The target is a probable chorismate pyruvate-lyase from Betaproteobacteria.

Target sequence: MRNLNRKAGAPDAGGWQARLDPAMGGYRPWLAETGSLTARIQRACPREAPFAVRLLNQGHGRPCADEYPVLPLRAARLVQVREVLLQSGSRPVVFAHTVALERGRRLLERAGGRSLGGLLFSDPLVLAGPHHYRCLNARDRLYRHALPWCGDTAPRRLWARRALFQRGRGLLLVTEVFLPAILDLNQP

Starting minibinder sequence: MDALEAIAQNMEEYAKRTGKSIKEAAKEGLPFFRILKSLGFFPGATPEELEELERRFRELASQ

Modelled complex:
Amino acid sequence: MRNLNRKAGAPDAGGWQARLDPAMGGYRPWLAETGSLTARIQRACPREAPFAVRLLNQGHGRPCADEYPVLPLRAARLVQVREVLLQSGSRPVVFAHTVALERGRRLLERAGGRSLGGLLFSDPLVLAGPHHYRCLNARDRLYRHALPWCGDTAPRRLWARRALFQRGRGLLLVTEVFLPAILDLNQP
Amino acid sequence: MDALEAIAQNMEEYAKRTGKSIKEAAKEGLPFFRILKSLGFFPGATPEELEELERRFRELASQ
Repeated sequence: MRNLNRKAGAPDAGGWQARLDPAMGGYRPWLAETGSLTARIQRACPREAPFAVRLLNQGHGRPCADEYPVLPLRAARLVQVREVLLQSGSRPVVFAHTVALERGRRLLERAGGRSLGGLLFSDPLVLAGPHHYRCLNARDRLYRHALPWCGDTAPRRLWARRALFQRGRGLLLVTEVFLPAILDLNQP
Repeated sequence: MDALEAIAQNMEEYAKRTGKSIKEAAKEGLPFFRILKSLGFFPGATPEELEELERRFRELASQ
């Protein structure tokens, strides 16, 4: 007999969970966004603190340890890494980390100073995979990279989501780490 | 079977926004689905559900 229910709730190959979690609290509406997260943040920003994107870095790099198991790493030794902040005015609300394989680097180059998530959502040729979720802690590299942007709060945990995207032969793994300031934005 | 319904919706939406037929959308989506499956992006799905989804993709791609 096959064990039809054994894999329910199991983590993905990189240890991220498939299901939304009650512990997400006020982050849950943001983590659960199935449309454009960028557009949702834009609508939630007050007029005096409009949506902005801040490019932190973009170039060759290595995936994080928990990204290797969910990337089809082939002959490519180095990948393109892009990190940005999505902001309300000058307040960061999301730290985004993208790994792009093969021709996916061309999408990073085309994004420039814009939101990659917005570009991917508006591109009709993009296929999106499911989001998976993780409550990051100090052992996670992306927690440590996101922590400086949390202001004075210094939270012990940060919720994140990620999904794999395909456009042609380009593959991108987009991870969004939700920062405490997002809880101050209105939900439309 | 929610996963099967989700795949049908995703392909219809992709075909609509690109102007492609359901057949062409399925042909493009099948390799991506296989990548996601092999990398464990459907951890809540049973092997039988994944096989059914893949079979549906193949059928649509072959019409």

Every structure and binding outcome here is a computed prediction, not a measurement.

What happens when the starting binder's Tyr14, in helix 1, changes to Phe and Phe32, in helix 2, to His? The mutant comes out far behind in the prediction, with no reliable pose. Originally, Tyr14 rests on the target's Leu125 and Leu127, while Phe32 covers Leu127 to Gly129, Leu164 to Gln166 and Leu171. A polar histidine may suit that largely nonpolar patch poorly, though the lost tyrosine hydroxyl could also matter. The starting design remains the incumbent, the best so far.

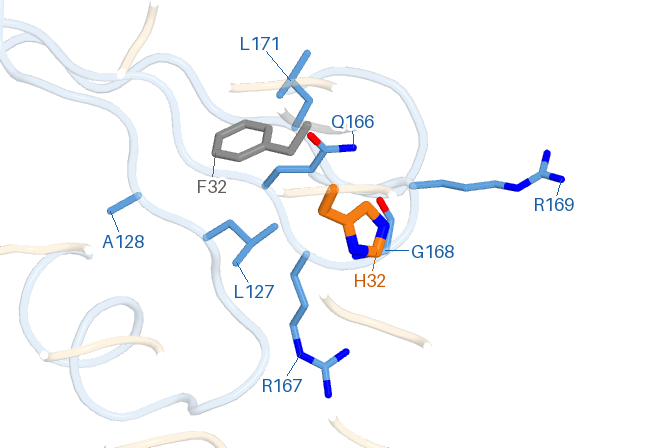
Phe32 to His near the target's Leu127, Gln166 and Leu171, with the old side chain gray, the new one orange and target residues blue. Here and below, any dashes link polar atoms that lie close in one sampled model; some don't hold up in repeat predictions, and the text doesn't count them.

How does the binder fare with Phe41 to Ile and Pro43 to Val, both in the loop after helix 2? It falls far behind in the prediction and finds no convincing placement. Phe41 lies against the target's Val70, Pro130, His132 and Leu164, and Pro43 against Ala10, Pro11 and His132. Losing either the flat ring or the proline's rigidity might unsettle this loop.

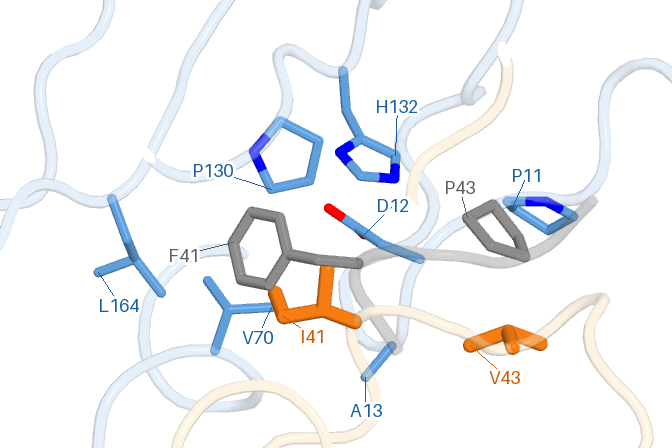
Phe41 to Ile and Pro43 to Val, with the target's Val70, Pro130 and His132.

What about Thr18 to Ser in helix 1 with Leu39 to Arg in helix 2? This mutant comes out ahead in the prediction. Threonine sits against the target's Pro124, which serine only grazes. Leucine touches the target's Val70, Leu71 and Pro72; arginine keeps Val70 and forms a main-chain hydrogen bond with Ala13. The binder's Tyr14 and Glu28 also gain hydrogen bonds, to the target's Leu125 and Gln166. These bonds may help, but neither mutation can be credited alone. Both are carried forward.

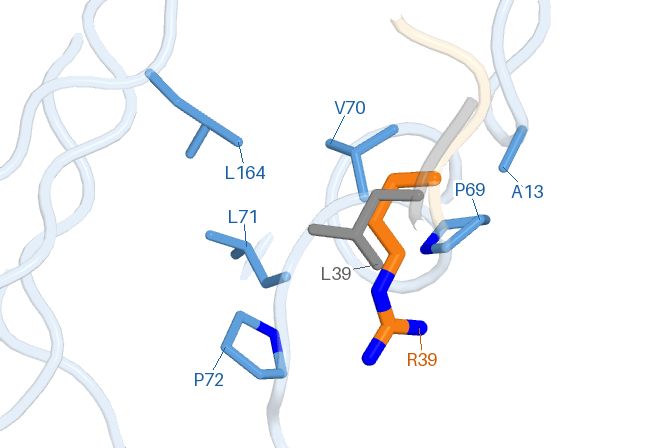
Leu39 to Arg beside the target's Ala13, Val70, Leu71 and Pro72.

Does shortening Glu28 to Asp in helix 2 matter? The prediction puts the mutant far ahead, making it the incumbent. Both residues carry a negative charge and hydrogen-bond through their backbone to the target's Gln166. Elsewhere, the binder's Arg39 gains a bond to the target's Leu71 backbone, while Tyr14 loses its bond to Leu125. These small shifts do not explain so large a gain.

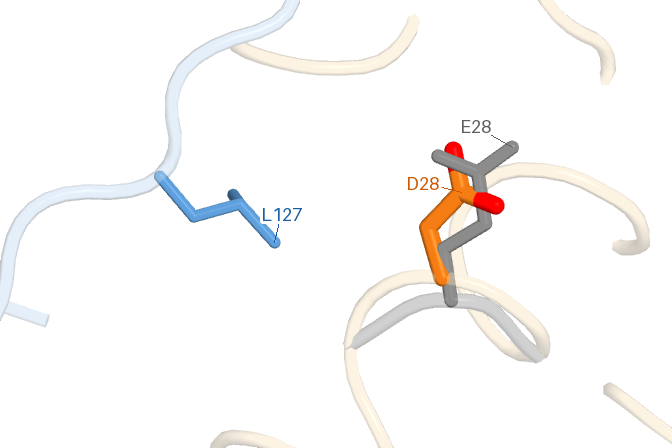
Glu28 to Asp, shown with the target's Leu127.

How do Leu36 to Val in helix 2 and Phe41 to Tyr affect the binder? Together they land far behind in the prediction, without a dependable pose. Leu36 reaches the target's Gly129, Pro130 and Leu164, and Phe41 shares the latter two. Valine is shorter and less comfortable in a helix, while tyrosine brings a hydroxyl that needs a partner. Either could be responsible.

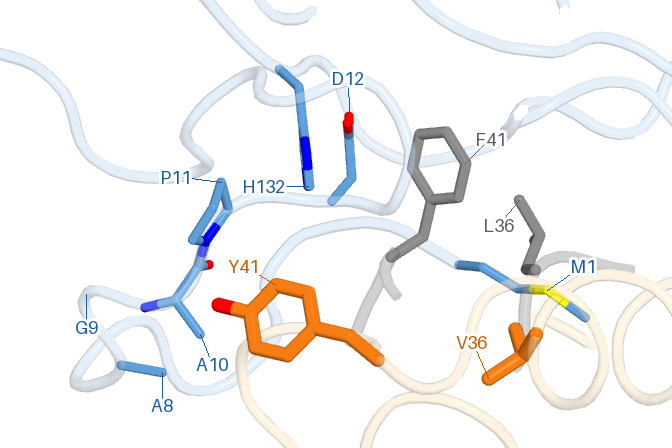
Phe41 to Tyr and Leu36 to Val laid onto the earlier design's pose, with the target's Ala10, Pro11 and His132.

What follows from Arg17 to Lys in helix 1 and Phe41 to Trp? The mutant moves ahead in the prediction, and both mutations are kept. Lysine stays against the target's Pro124 but hydrogen-bonds to the backbone of Phe121, where arginine uses Pro124 and Val126. Tryptophan retains the target's Val70, His132 and Leu164, gives up Pro130, adds Arg162, Ala163 and Leu173, and bonds to the Val70 backbone. Its larger ring plausibly fills this site better. The pose also shifts, bringing the binder's Ala3 and Ala6 onto the target's Pro130 and letting Asn10 bond to the target's Ala128 backbone.

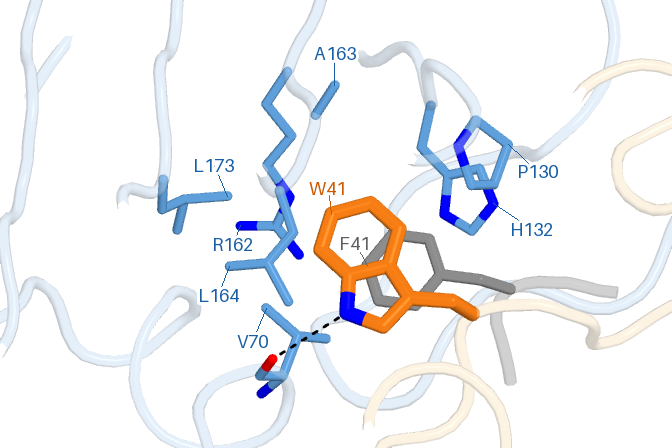
Phe41 to Trp among the target's Val70, His132, Arg162, Leu164 and Leu173.

Where do Met11 to Phe in helix 1 and Ile35 to Leu in helix 2 leave the design? They put it ahead in the prediction and join the incumbent. Methionine touches the target's Leu127, whereas phenylalanine has no lasting target contact. Leucine keeps isoleucine's contacts with the target's Pro72 and Leu171 and adds Leu164, although the binder's Phe32 lets go of Leu171. Leucine may fit this nonpolar surface better, but an effect of Phe11 within the binder is also possible.

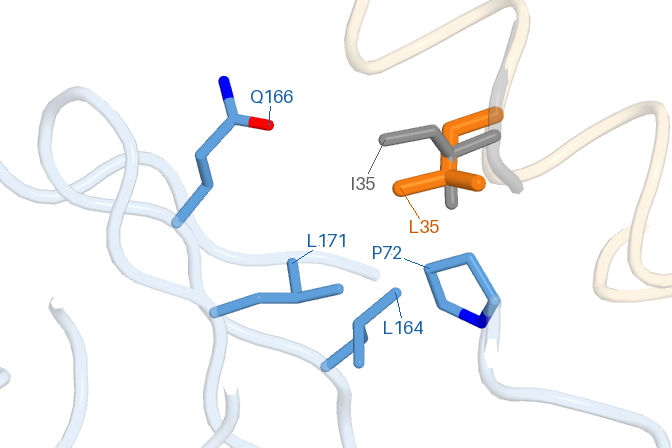
Ile35 to Leu near the target's Pro72, Leu164 and Leu171.

What is the effect of Leu4 to Val and Ile7 to Phe, both in helix 1? The prediction has the mutant about level, so the incumbent stays. Position 4 makes no consistent target contact either way. Ile7 merely brushes the target's Ala128 and Gly129, while phenylalanine settles on Leu127, and the binder's Ala6 leaves the target's Pro130. A new hydrophobic contact need not bring a net gain.

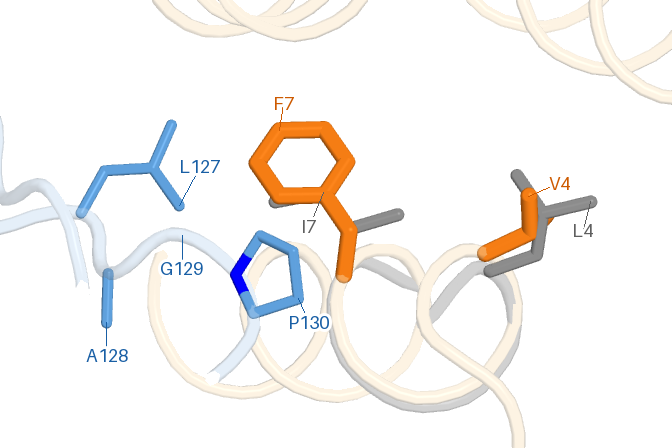
Ile7 to Phe and Leu4 to Val, with the target's Leu127 to Pro130.

How does Tyr14 to Val turn out? It comes out far behind in the prediction. The incumbent's tyrosine spans the target's Leu125, Val126 and Leu127, while valine misses Val126. The binder's Ala6 also loses the target's Pro130, and Asn10 its bond to the Gly129 backbone. A small, branched side chain probably supports helix 1 less well against this loop.

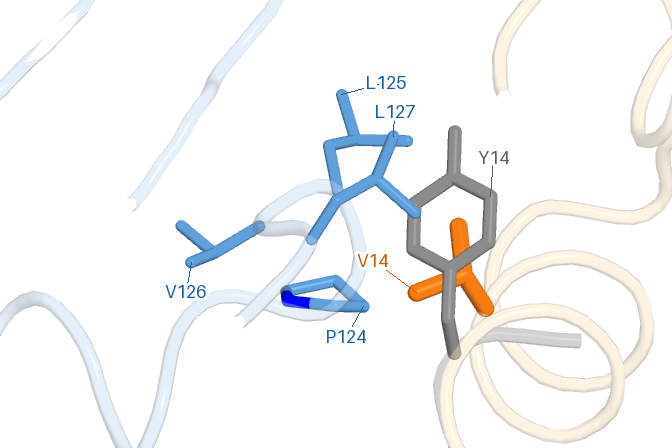
Tyr14 to Val beside the target's Pro124 to Leu127.

What if Lys17 returns to Arg? The two designs are roughly tied in the prediction, and lysine stays. In the incumbent, lysine now bonds to the target's Asp123 backbone; arginine bonds there and to Phe121 and Ser122. Both lie against Pro124. Either long, positive side chain seems adequate for these backbone oxygens, and the extra bonds bring no evident advantage.

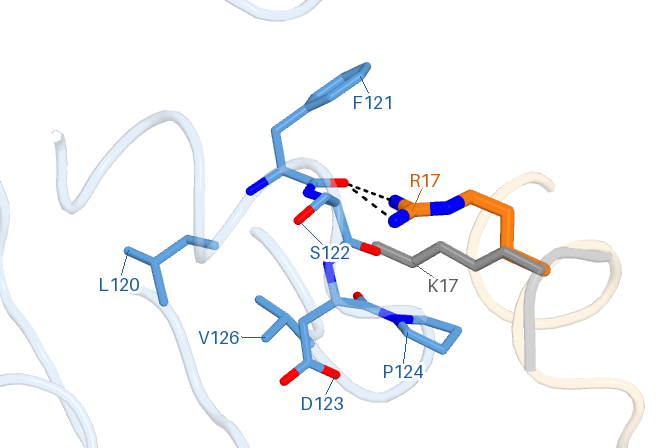
Lys17 to Arg near the target's Phe121, Ser122, Asp123 and Pro124.

How do Gly29 to Ala and Arg39 to Lys, both in helix 2, compare with the incumbent? They come out about even in the prediction and are not adopted. Alanine, like glycine, only skims the target's Leu127. Lysine reproduces arginine's contacts with the target's Val70, Leu71 and Pro72, including the bond to the Leu71 backbone, which fits the unchanged result.

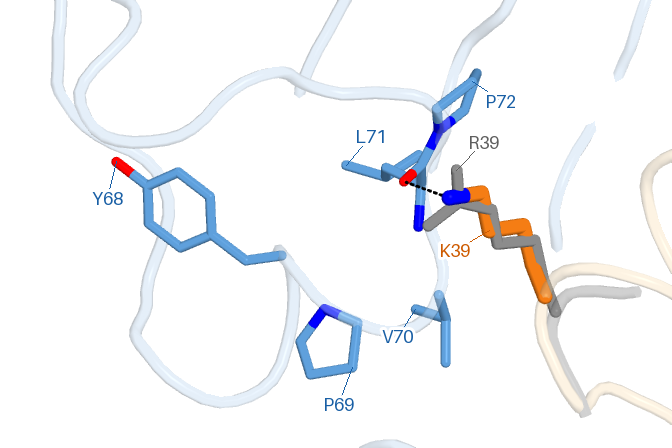
Arg39 to Lys alongside the target's Val70, Leu71 and Pro72.

What does changing Trp41 back to Phe do? The mutant falls behind in the prediction. Phenylalanine holds the target's Val70, Pro130, His132 and Leu164, all of which tryptophan now touches, but does not reach Arg162, Ala163 or Leu173. The binder's Asn10 also loses its bond to the target's Gly129. This isolated reversal suggests that tryptophan, with its wider coverage, contributed to the earlier gain from Arg17 to Lys and Phe41 to Trp.

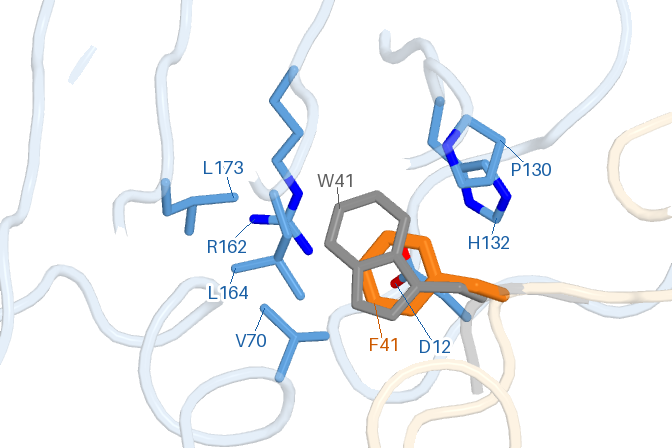
Trp41 to Phe among the target's Val70, His132, Arg162, Leu164 and Leu173.

How does the binder respond to Phe32 to Ile? It drops far behind in the prediction, and no trustworthy pose emerges. Phenylalanine bridges the target's Leu127 to Gly129 and Leu164 to Gln166. Isoleucine is also hydrophobic, so the ring's size and flat shape appear to matter here.

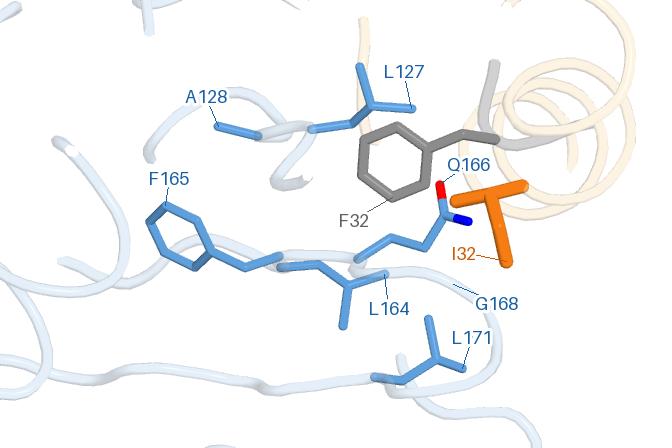
Phe32 to Ile with the target's Leu127, Ala128 and Leu164 to Gln166.

What comes of Ile7 to Ala with Arg39 to Ser? The prediction shows little difference, and the incumbent stands. Alanine loses isoleucine's faint touch on the target's Ala128 and Gly129. Serine keeps the target's Val70 but gives up Leu71, Pro72 and the hydrogen bond. Unless the mutations offset each other, those contacts seem dispensable.

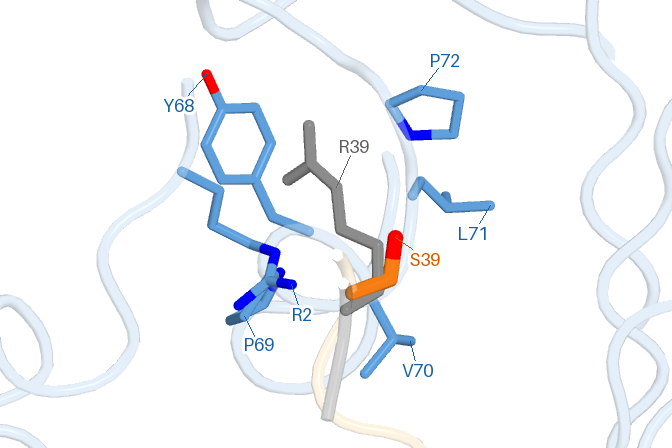
Arg39 to Ser beside the target's Val70, Leu71 and Pro72.

What happens with Asn10 to Gln in helix 1 and Glu49 to Trp in helix 3? This pair comes out far behind in the prediction. Asparagine hydrogen-bonds to the target's Ala128 and Gly129 backbone; the longer glutamine touches Ala128 but makes neither bond. The binder's Ala3, Ala6 and Trp41 all lose the target's Pro130. Position 49 has no stable target contact in either form, so the lost bonds are the likelier cause, though Trp49 could affect the fold.

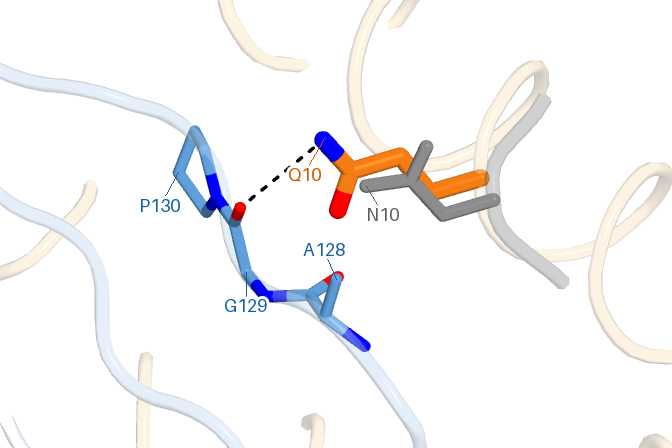
Asn10 to Gln near the target's Ala128, Gly129 and Pro130.

And Ser18 to Ile with Gly40 to Arg, in the loop after helix 2? The prediction places this mutant far behind. Isoleucine presses on the target's Pro124 and Leu125, which serine hardly meets. Gly40 grazes the target's His132, and arginine grazes both that and Ala13. The contacts do not account for the loss; the loop may need glycine's backbone freedom.

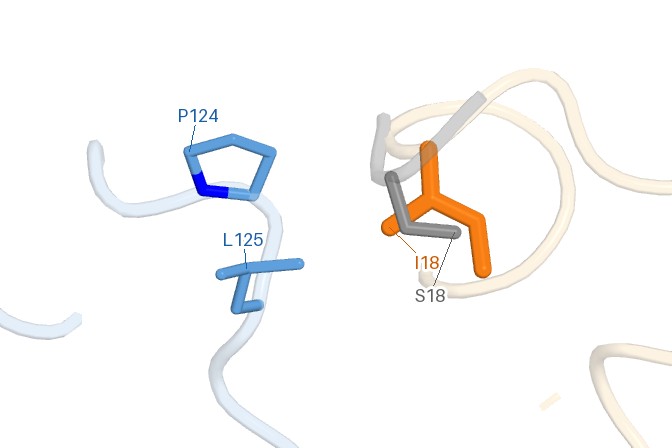
Ser18 to Ile beside the target's Pro124 and Leu125.

How does Arg39 to Lys do on its own? It runs about level in the prediction, so arginine remains. Both side chains lie along the target's Val70 to Pro72 and bond to the Leu71 backbone, making them apparently interchangeable.

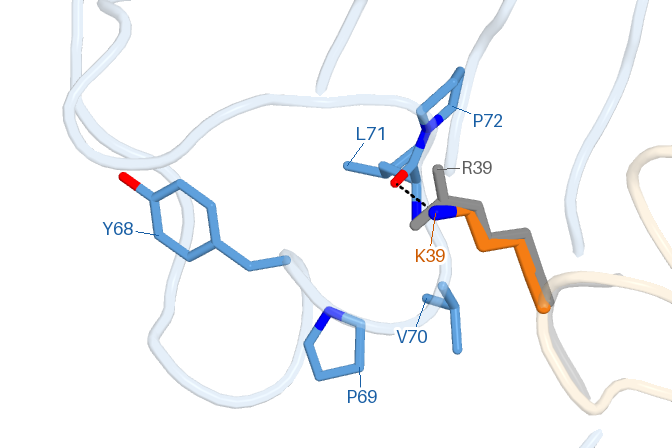
Arg39 to Lys with the target's Tyr68 to Pro72.

What results from Phe32 to Tyr with Pro43 to Gln? The mutant comes out far behind in the prediction. Tyrosine adds hydrogen bonds to the target's Gly129 and Leu164 backbone but loses Phe165, and the binder's Leu36 leaves the target's Pro130. Proline rests on the target's Ala18 and His132; glutamine keeps both and bonds to Ala10, Trp16, Ala18 and His132. The new bonds may not repay the cost of burying polar groups or loosening the loop, and the two mutations cannot be separated.

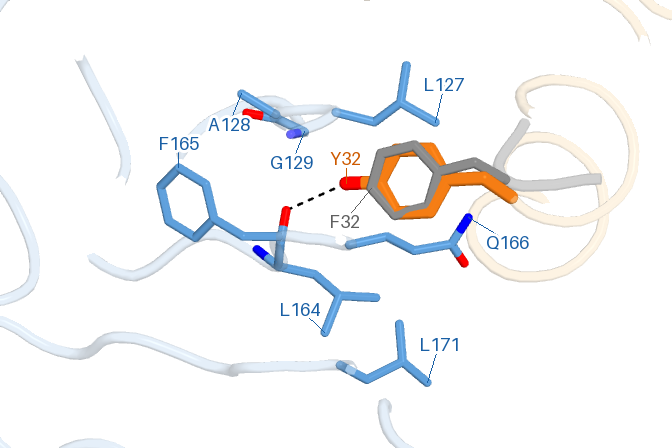
Phe32 to Tyr near the target's Gly129, Leu164 and Phe165.

The best design overall carries Met11 to Phe, Arg17 to Lys, Thr18 to Ser, Glu28 to Asp, Ile35 to Leu, Leu39 to Arg and Phe41 to Trp. It comes out far ahead of the start in the prediction, with a confidently modelled interface.

Its sequence: MDALEAIAQNFEEYAKKSGKSIKEAAKDGLPFFRLLKSRGWFPGATPEELEELERRFRELASQ

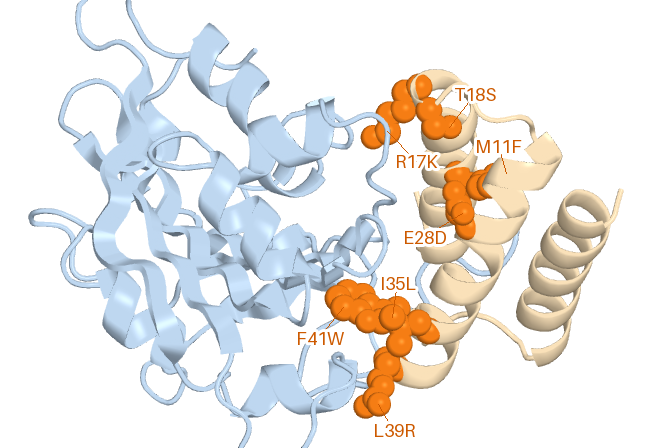
The final complex, with the target pale blue, the binder pale orange and side chains that differ from the start as orange spheres.

Against this target, the predictions favor large aromatic side chains at three binder positions: Tyr14 along the target's Leu125 to Leu127, Phe32 between its Leu127 loop and Leu164 strand, and Trp41 across its Val70, His132 and Arg162 to Leu164. The binder's Leu35 and Leu36 add nonpolar packing around the target's Leu164. Polar contacts go mainly to the target's backbone, from a short amide at binder position 10 and Lys or Arg at 17. Asp is strongly favored over Glu at 28, for unclear reasons, while positions 7 and 39 appear tolerant.

The predictions argue against small, branched replacements at 14 and 32, and against a smaller ring at 41. With less certainty, since these mutations come in pairs, they discourage polar rings at 32, lengthening Asn10, shortening Leu36 and replacing Gly40 or Pro43. Extra contacts alone do not assure better predicted binding.